Substitutions in a minibinder against a cyclic nucleotide-binding protein

The target is a cyclic nucleotide-binding domain-containing protein from an Ignavibacteria bacterium.

Target sequence: MKEENNNIQVRSSLWSNIFKAESDEQKILDLLRKFPAFADLKKRELKMIRKIVHVREYLPNEIIFYEGDPGVSMFIIESGKVEISHTFKSGIKQELALLFAGDFMGEFSAIVEGFRTATATALTNTRLLIIFRPDLLELINREPSLGVKILLGFSKIFVEKLRNLNRDYLNLYELLHIEKQIEK

Starting binder sequence: MSARERRRRAARRLIRRLKKEMKKNPKSSLKKTTNVTLFLAKKIANGGDVDFDDFRPFFDLLFV

Co-folded model of the target and the binder:
């Protein structure tokens, strides 16, 4: 009775862990598909991306990367909160953005070499998906039809970011134009 | 009303509009520069000046 109950409990726990692991894997694949560059990938192609994804957990106040670091990877936030900040020469720190689950950062570093232009800090327990540029470029070269889809997807991301930048610039220009008119 | 006061009122209106848009929102990664705009609008609303160095964060966010 007692030994049989322990066996049942252990076997039930194993099945629960197996289902949880499959659910966690599917959550990662679902998150990858929500990234615009991967949205139109076939399931087989998405699994190829998954093979080059690293998952890392960060503690509150842990630095993910510093401004000035070589950019070698992009990140997708699975859970948690990330602060993007810049420190001026004066030592004054400026918060630039807060990023949450489903957000991404460093996407230029996934394609081209460069340096981090800001510091990223985990503000809470944070779990990130990480894709390194060398692995992504190798995959694009090895799988050209997948590579075309990925590069078109990145192109759409960059265009949308430029459109948003243009809108935000025009909002601020309007404020400055009001000042200019009023001061005269 | 002074030019400075008109500017501060305009900045507060922009802040309210941007906060509504962000709540509606969800795709904050594609709207990262909206956070910079919100920061600069808050600076103006608090009586601060804006110069060229204040626009650098747009580029820092774009290339992070």
């Amino acid at each position: 009775m007692k030994e049989e109950n322990n066996n049942i409990q252990v076997r039930s726990s194993l099945w629960s862990n197996i289902f949880k692991a499959e659910s966690d894997e599917q959550k990662i694949l679902d998150l990858l598909r929500k990234f615009p560059a991967f949205a139109d990938l076939k399931k087989r192609e998405l699994k190829m991306i998954r093979k080059i994804v690293h998952v890392r957990e960060y503690l509150p106040n842990e630095i993910i990367f510093y401004e000035g670091d070589p950019g070698v990877s992009m990140f997708i936030i699975e859970s948690g909160k990330v602060e993007i900040s810049h420190t001026f020469k004066s030592g004054i720190k400026q918060e630039l953005a807060l990023l949450f689950a489903g957000d991404f950062m460093g996407e230029f570093s996934a394609i081209v070499e460069g340096f981090r232009t800001a510091t990223a800090t985990a503000l809470t327990n944070t779990r990130l998906l990480i894709i390194f540029r060398p692995d992504l470029l190798e995959l694009i070269n090895r799988e050209p039809s997948l590579g075309v889809k990925i590069l078109l997807g990145f192109s759409k991301i960059f265009v949308e970011k430029l459109r948003n930048l243009n809108r935000d610039y025009l909002n601020l220009y309007e404020l400055l134009h009001i000042e200019k008119q009023i001061e005269k | 009303m002074s030019a400075r006061e008109r500017r501060r009122r305009a900045a507060r209106r922009l802040i309210r509009r941007l906060k509504k848009e962000m709540k509606k929102n969800p795709k904050s990664s594609l709207k990262k520069t909206t956070n910079v705009t919100l920061f600069l609008a808050k600076k103006i609303a608090n009586g601060g000046d804006v110069d060229f160095d204040d626009f650098r964060p747009f580029f820092d966010l774009l290339f992070v």

All structures and binding outcomes here come from computation, and none is a measurement.

We begin with K27N. The binder's Lys27 sits in a loop and only grazes the target's Asp103. Is this substitution bad news for predicted binding?

Result: No, good news: predicted binding rises, and this variant becomes the current lead. Asn27 brushes the target's Phe100 and Asp103. Far along the binder, Phe63 gains contact with target Thr117, and Val64 trades a backbone hydrogen bond to target Arg116 for one to Gly106. The faint contacts at position 27 do not explain the gain.

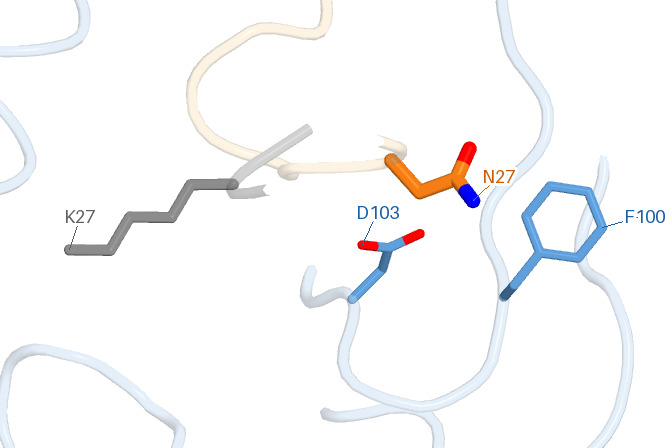
K27N near target Phe100 and Asp103, with the old binder laid onto the new pose, the old side chain in gray, the new one in orange and target residues in blue. Dashes in these pictures mark polar contacts in a single prediction; a bond that most other predictions lack is treated as absent in the text.

Next come A3V and L30E together. In the binder's first helix, Ala3 just reaches the target's Ile178. In its second, Leu30 rests against target Phe104 and Glu160 and makes a backbone hydrogen bond to Asn164. Is the predicted effect on affinity enhancing, neutral or detrimental?

Result: Detrimental in the prediction, so the lead stays. The variant cannot be placed reliably on the target, leaving no new contacts to read. A glutamate beside the target's Glu160 could be repelled, but A3V may share the blame.

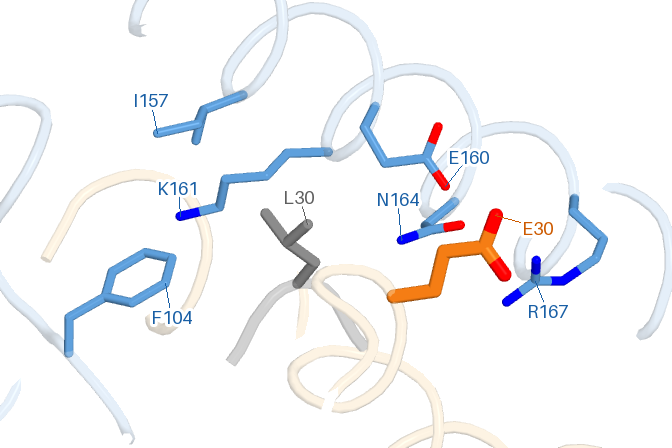
L30E among target Phe104, Glu160, Asn164 and their neighbors, with the variant laid onto the earlier design's pose.

Now take N35Q with D60I. The binder's Asn35, in the second helix, has no lasting contact in the current lead. Asp60, in the third, hydrogen-bonds through its backbone to the target's Thr117. Where does this variant stand against the lead in modelled binding?

Result: Ahead in the model, and both substitutions are carried forward. Gln35 lies against target Ala97 and hydrogen-bonds to the backbone of Leu98. Ile60 keeps the backbone bond and adds packing with target His86, Leu96 and Thr117. Glutamine's longer reach and isoleucine's nonpolar surface both plausibly suit this strand-rich patch, though we cannot divide the credit.

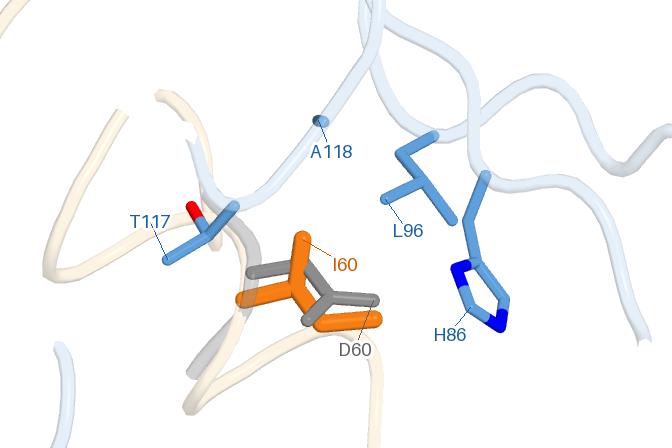
D60I with target His86, Leu96, Thr117 and Ala118.

Consider N27Y with L62N. The binder's Asn27 skims target Phe100 and Asp103. Leu62, in the third helix, nestles against target Lys161, Leu162 and Leu165, with a backbone hydrogen bond to Lys161. Is predicted binding lower or higher afterward?

Result: Predicted binding is much lower, and the lead is unchanged. Tyr27 only brushes Asp103. Asn62 holds on to Lys161 but loses both target leucines, and the binder's Gln35 comes away from target Ala97. Putting a polar amide against a hydrophobic helix face is the likelier cause, although the tyrosine may contribute.

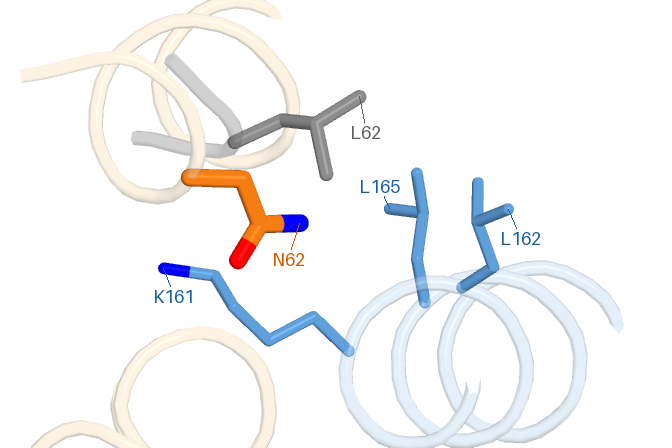
L62N beside target Lys161, Leu162 and Leu165.

The next variant combines T37S and F55L. In the binder's second helix, Thr37 hydrogen-bonds to target Asp168 and presses against it and Leu172. In the third, Phe55 covers target Tyr169, Leu172 and Leu176. Does this pair spell trouble in the model?

Result: Yes, modelled binding suffers, so the pair is dropped. Ser37 keeps the hydrogen bond but, lacking threonine's methyl group, no longer reaches Leu172. Leu55 retains Tyr169 and Leu172 and loses Leu176. Shrinking both side chains at once may leave this stretch of the target helix too thinly covered.

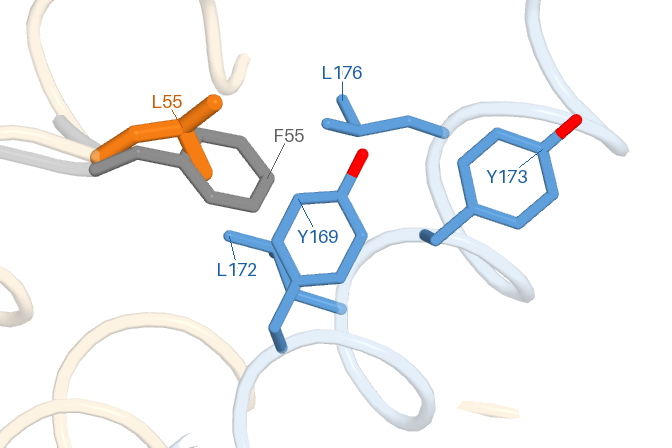
F55L with target Tyr169, Leu172, Tyr173 and Leu176.

Now try N27A with S29V. The binder's Asn27 still has only its light touch on target Phe100 and Asp103. Ser29, early in the second helix, sits against target Asp103 and Phe104, hydrogen-bonding to the aspartate and to the phenylalanine's backbone. How would you classify the computed effect on affinity?

Result: The computed effect is detrimental, and the lead stands. Ala27 makes no stable contact. Val29 meets target Phe104, Ile157 and Lys161, but the serine's hydrogen bonds are gone, as is the one from binder Leu30 to target Asn164. The new packing probably cannot replace a small hydroxyl with well-placed partners, though N27A is not ruled out.

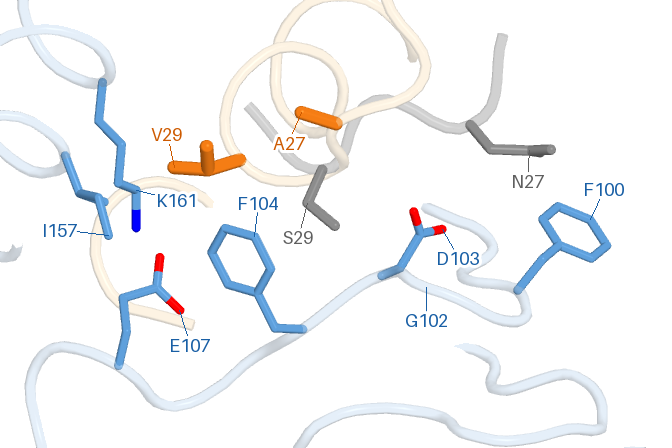
S29V and N27A near target Phe100, Asp103, Phe104, Ile157 and Lys161.

R56N and F63Y both fall in the binder's third helix. Arg56 makes glancing contact with target His86 and Phe88, while Phe63 leans on target Phe108 and Thr117. Does the prediction put this variant ahead of the lead, behind it or level?

Result: About level in predicted binding, so we keep the lead. Asn56 has no consistent partner, and Tyr63 meets the same residues as the phenylalanine. Binder Thr37 and Leu62 each lose a little packing. The arginine seems to add little, and the ring at 63 appears to tolerate a hydroxyl.

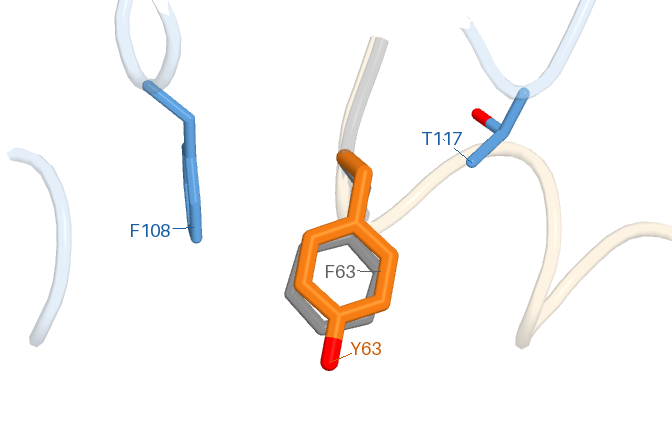
F63Y against target Phe108 and Thr117.

Turn to R7Q with F58L. Arg7, in the binder's first helix, lies on target Leu175 and forms a salt bridge with Glu179. Phe58, in the third, contacts target Leu165, Asp168 and Leu172. Should we expect lower or higher binding?

Result: Higher, by the prediction, and this variant becomes the current lead. Gln7 hydrogen-bonds to target Glu179 and the backbone of Leu175, and packs against Ile178 and Glu179. The binder's Arg4 takes over the salt bridge. Leu58 exchanges Leu172 for Tyr169, while binder Phe55 gains target Tyr173 and binder Phe59 gains Tyr169. The smaller leucine may let its neighbors settle closer, but either substitution could be responsible.

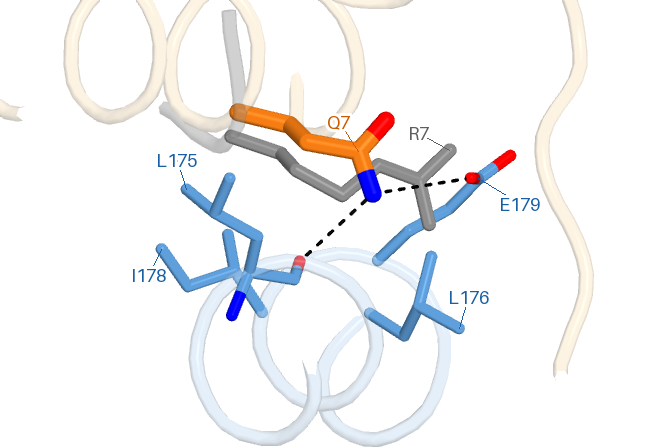
R7Q with target Leu175, Leu176, Ile178 and Glu179.

What about L18V with L58F? The binder's Leu18, in the first helix, scarcely meets target Asn171. Leu58 lies against target Leu165, Asp168 and Tyr169. Is the forecast for binding bad news?

Result: Yes, predicted binding falls, and both leucines stay. Val18 has no steady partner. Phe58 returns to Leu172 at the expense of Tyr169, and binder Phe59 loses Tyr169 too, while binder Thr37 loses Leu172. This supports the idea that a ring at 58 crowds its neighbors, although L18V keeps it from being a clean test.

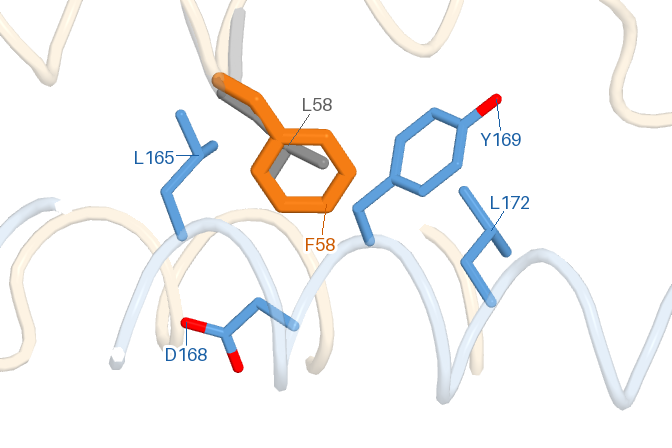
L58F among target Leu165, Asp168, Tyr169 and Leu172.

Next are T34Y and V64W. Thr34, in the binder's second helix, hydrogen-bonds to target Asp168 through both side chain and backbone. Val64, the binder's last residue, touches target Ile84 and shares a backbone hydrogen bond with Gly106. Is the modelled effect enhancing, neutral or detrimental?

Result: Strongly detrimental to modelled binding, and the lead is retained. No trustworthy bound arrangement emerges. Both substitutions put a large ring where a small branched residue sat close to the target, so crowding at either site is a reasonable guess.

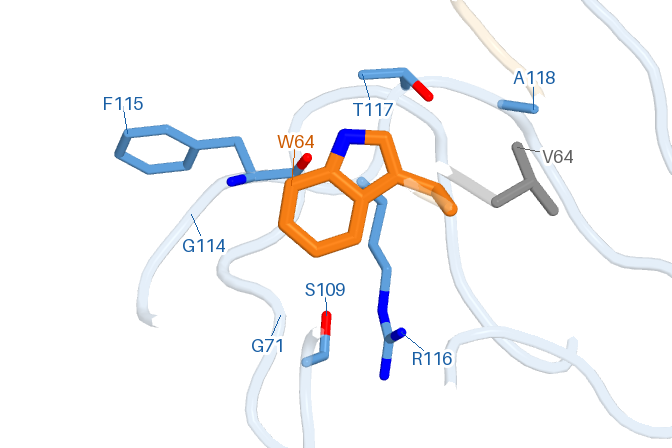
V64W near target Ser109, Phe115, Arg116, Thr117 and Ala118.

Now pair L30K with P57L. The binder's Leu30 contacts target Phe104, Ile157, Glu160 and Lys161, with its backbone bonded to Asn164. Pro57, in the third helix, rests on target Leu96. Where does the pair place in computed binding?

Result: Roughly level with the lead in computed binding, so it is not adopted. Lys30 gives up the leucine's contacts and sits near the like charge of target Arg167, and binder Ser29 lets go of target Asp103. Meanwhile Leu57 adds target Phe88 to Leu96, and binder Val36 and Phe39 reach target Leu96 and Gln94, respectively. Gains on the strands may offset the losses around position 30.

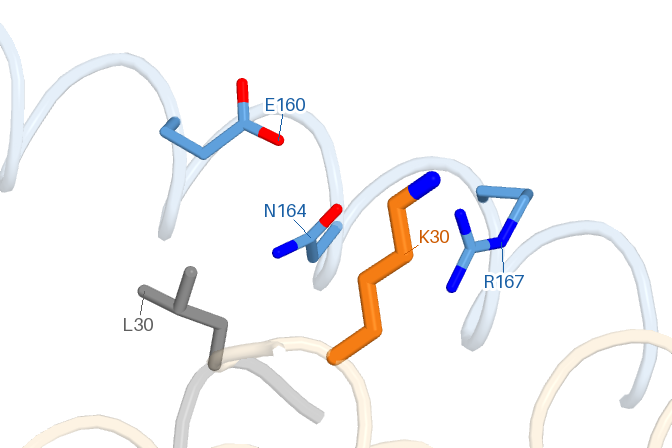
L30K near target Glu160, Asn164 and Arg167, with the old binder laid onto the new pose.

Take F52E with F55L, both in the binder's third helix. Phe52 lies on target Tyr173 and Leu176, and Phe55 now spans target Tyr169, Leu172, Tyr173 and Leu176. Does predicted binding go down or up?

Result: Predicted binding goes up, giving us a new lead with both substitutions. Glu52 packs against target His177 and hydrogen-bonds to it. Leu55 loses Tyr173 but keeps the rest, including Leu176, which it missed when paired with T37S. The histidine may favor a polar partner. Since F55L appears in both a loss and a gain, its value seems to depend on the surrounding residues, and neither variant isolates it.

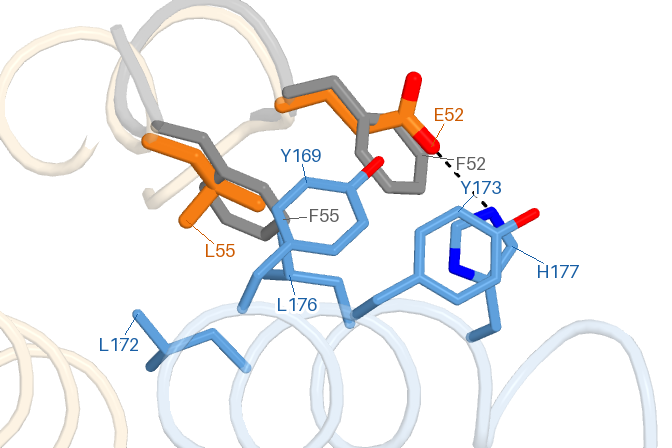
F55L and F52E along target Tyr169, Leu172, Tyr173, Leu176 and His177.

Consider R4K with L40F. Arg4, in the binder's first helix, only grazes target Glu179 in the current lead. Leu40, in the second, sits against target Leu172. Is this bad news for expected binding?

Result: Yes, binding is expected to weaken, and the lead holds. Lys4 has no lasting contact, and Phe40 still meets only Leu172. The ring may add bulk without benefit, but these contacts offer no clear explanation.

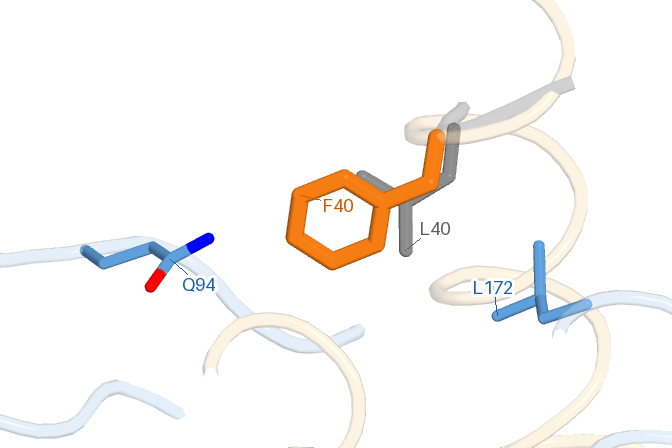
L40F with target Gln94 and Leu172.

Here is P57Q by itself. The binder's Pro57 rests on target Leu96. Which class does its predicted effect belong in: enhancing, neutral or detrimental?

Result: Neutral in the prediction, so the proline stays. Gln57 touches target Phe88 as well as Leu96, while binder Ser29 loses its backbone hydrogen bond to target Asp103. As with leucine here, reaching Phe88 comes with no net gain, suggesting a tolerant position.

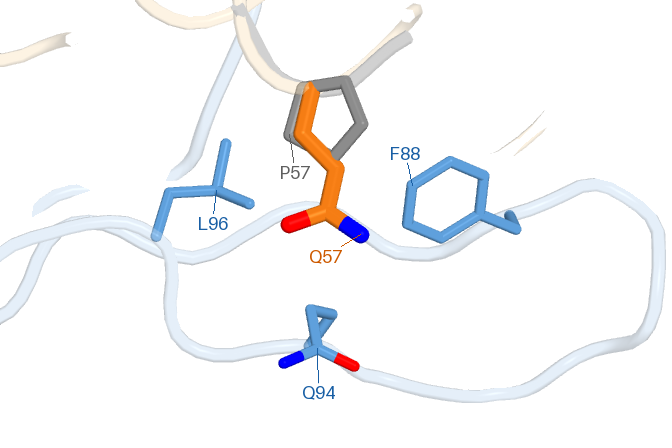
P57Q beside target Phe88, Gln94 and Leu96.

Now combine E21Y with P57Q. Glu21, in the binder's first helix, lightly touches target Arg167, and Pro57 again starts on target Leu96. Where does this variant stand relative to the current lead in the model?

Result: Behind in modelled binding, so it is set aside. Tyr21 packs against Arg167, and Gln57 again meets Phe88 and Leu96. Because P57Q alone is about neutral on the same lead, the loss points to E21Y. The glutamate's attraction to the arginine may be worth more than a ring's packing.

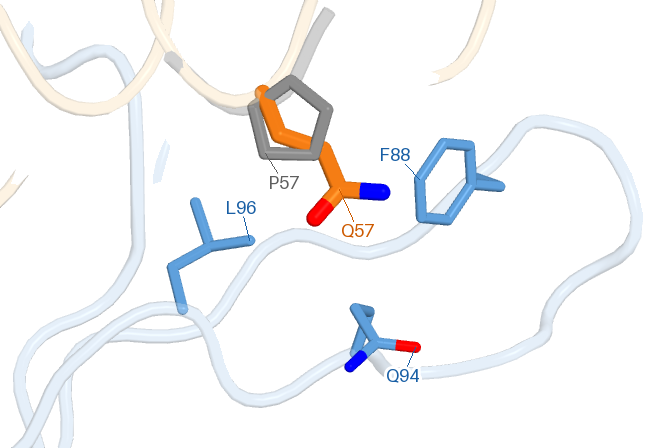
P57Q, in the variant that also carries E21Y, with target Phe88, Gln94 and Leu96.

The best design overall is therefore the lead formed by adding F52E and F55L. It carries R7Q, K27N, N35Q, F52E, F55L, F58L and D60I, and is predicted to bind far better than the starting binder, with a confidently modelled interface.

Final binder sequence: MSARERQRRAARRLIRRLKKEMKKNPNSSLKKTTQVTLFLAKKIANGGDVDEDDLRPLFILLFV

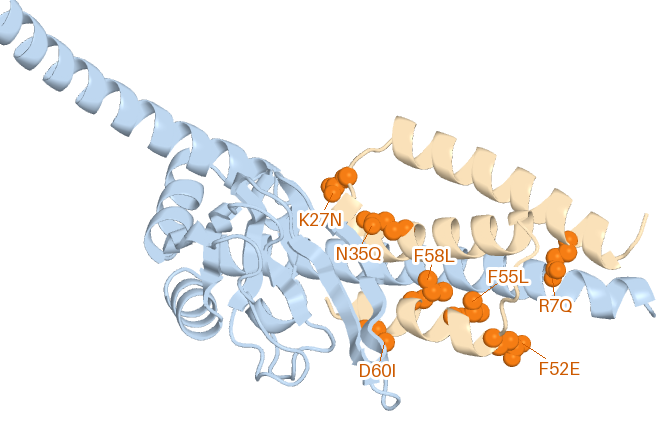
The whole final complex, with the target in pale blue, the binder in pale orange and the side chains that differ from the start as orange spheres.

What, then, does this target want from a binder? Most substitutions come in pairs, so the preferences are partly inferred. Along the target helix from Lys161 to Leu176, the predictions favor nonpolar cover, with leucines at binder positions 40, 55, 58 and 62. At the target's Ile84, His86, Leu96 and Thr117, they favor aliphatic side chains, supplied by binder Ile60, Leu61 and Val64, while an aromatic ring at 63 meets target Phe108.

The predictions also favor well-placed polar groups: binder Ser29 at target Asp103 and Phe104, and threonines 33, 34 and 37 around target Asp168. The binder's Lys32 keeps a salt bridge to target Glu107. Its Gln35 reaches the backbone of target Leu98, Gln7 that of Leu175, and Glu52 the target's His177. Binder positions 56 and 57 appear more forgiving.

The predictions argue against losing the hydroxyl at binder position 29 or the negative charge at 21, and against an acid at 30 or a polar residue at 62. They also counsel caution with large rings at 34, 40, 58 and 64, since a bigger side chain or an added contact does not by itself mean stronger predicted binding.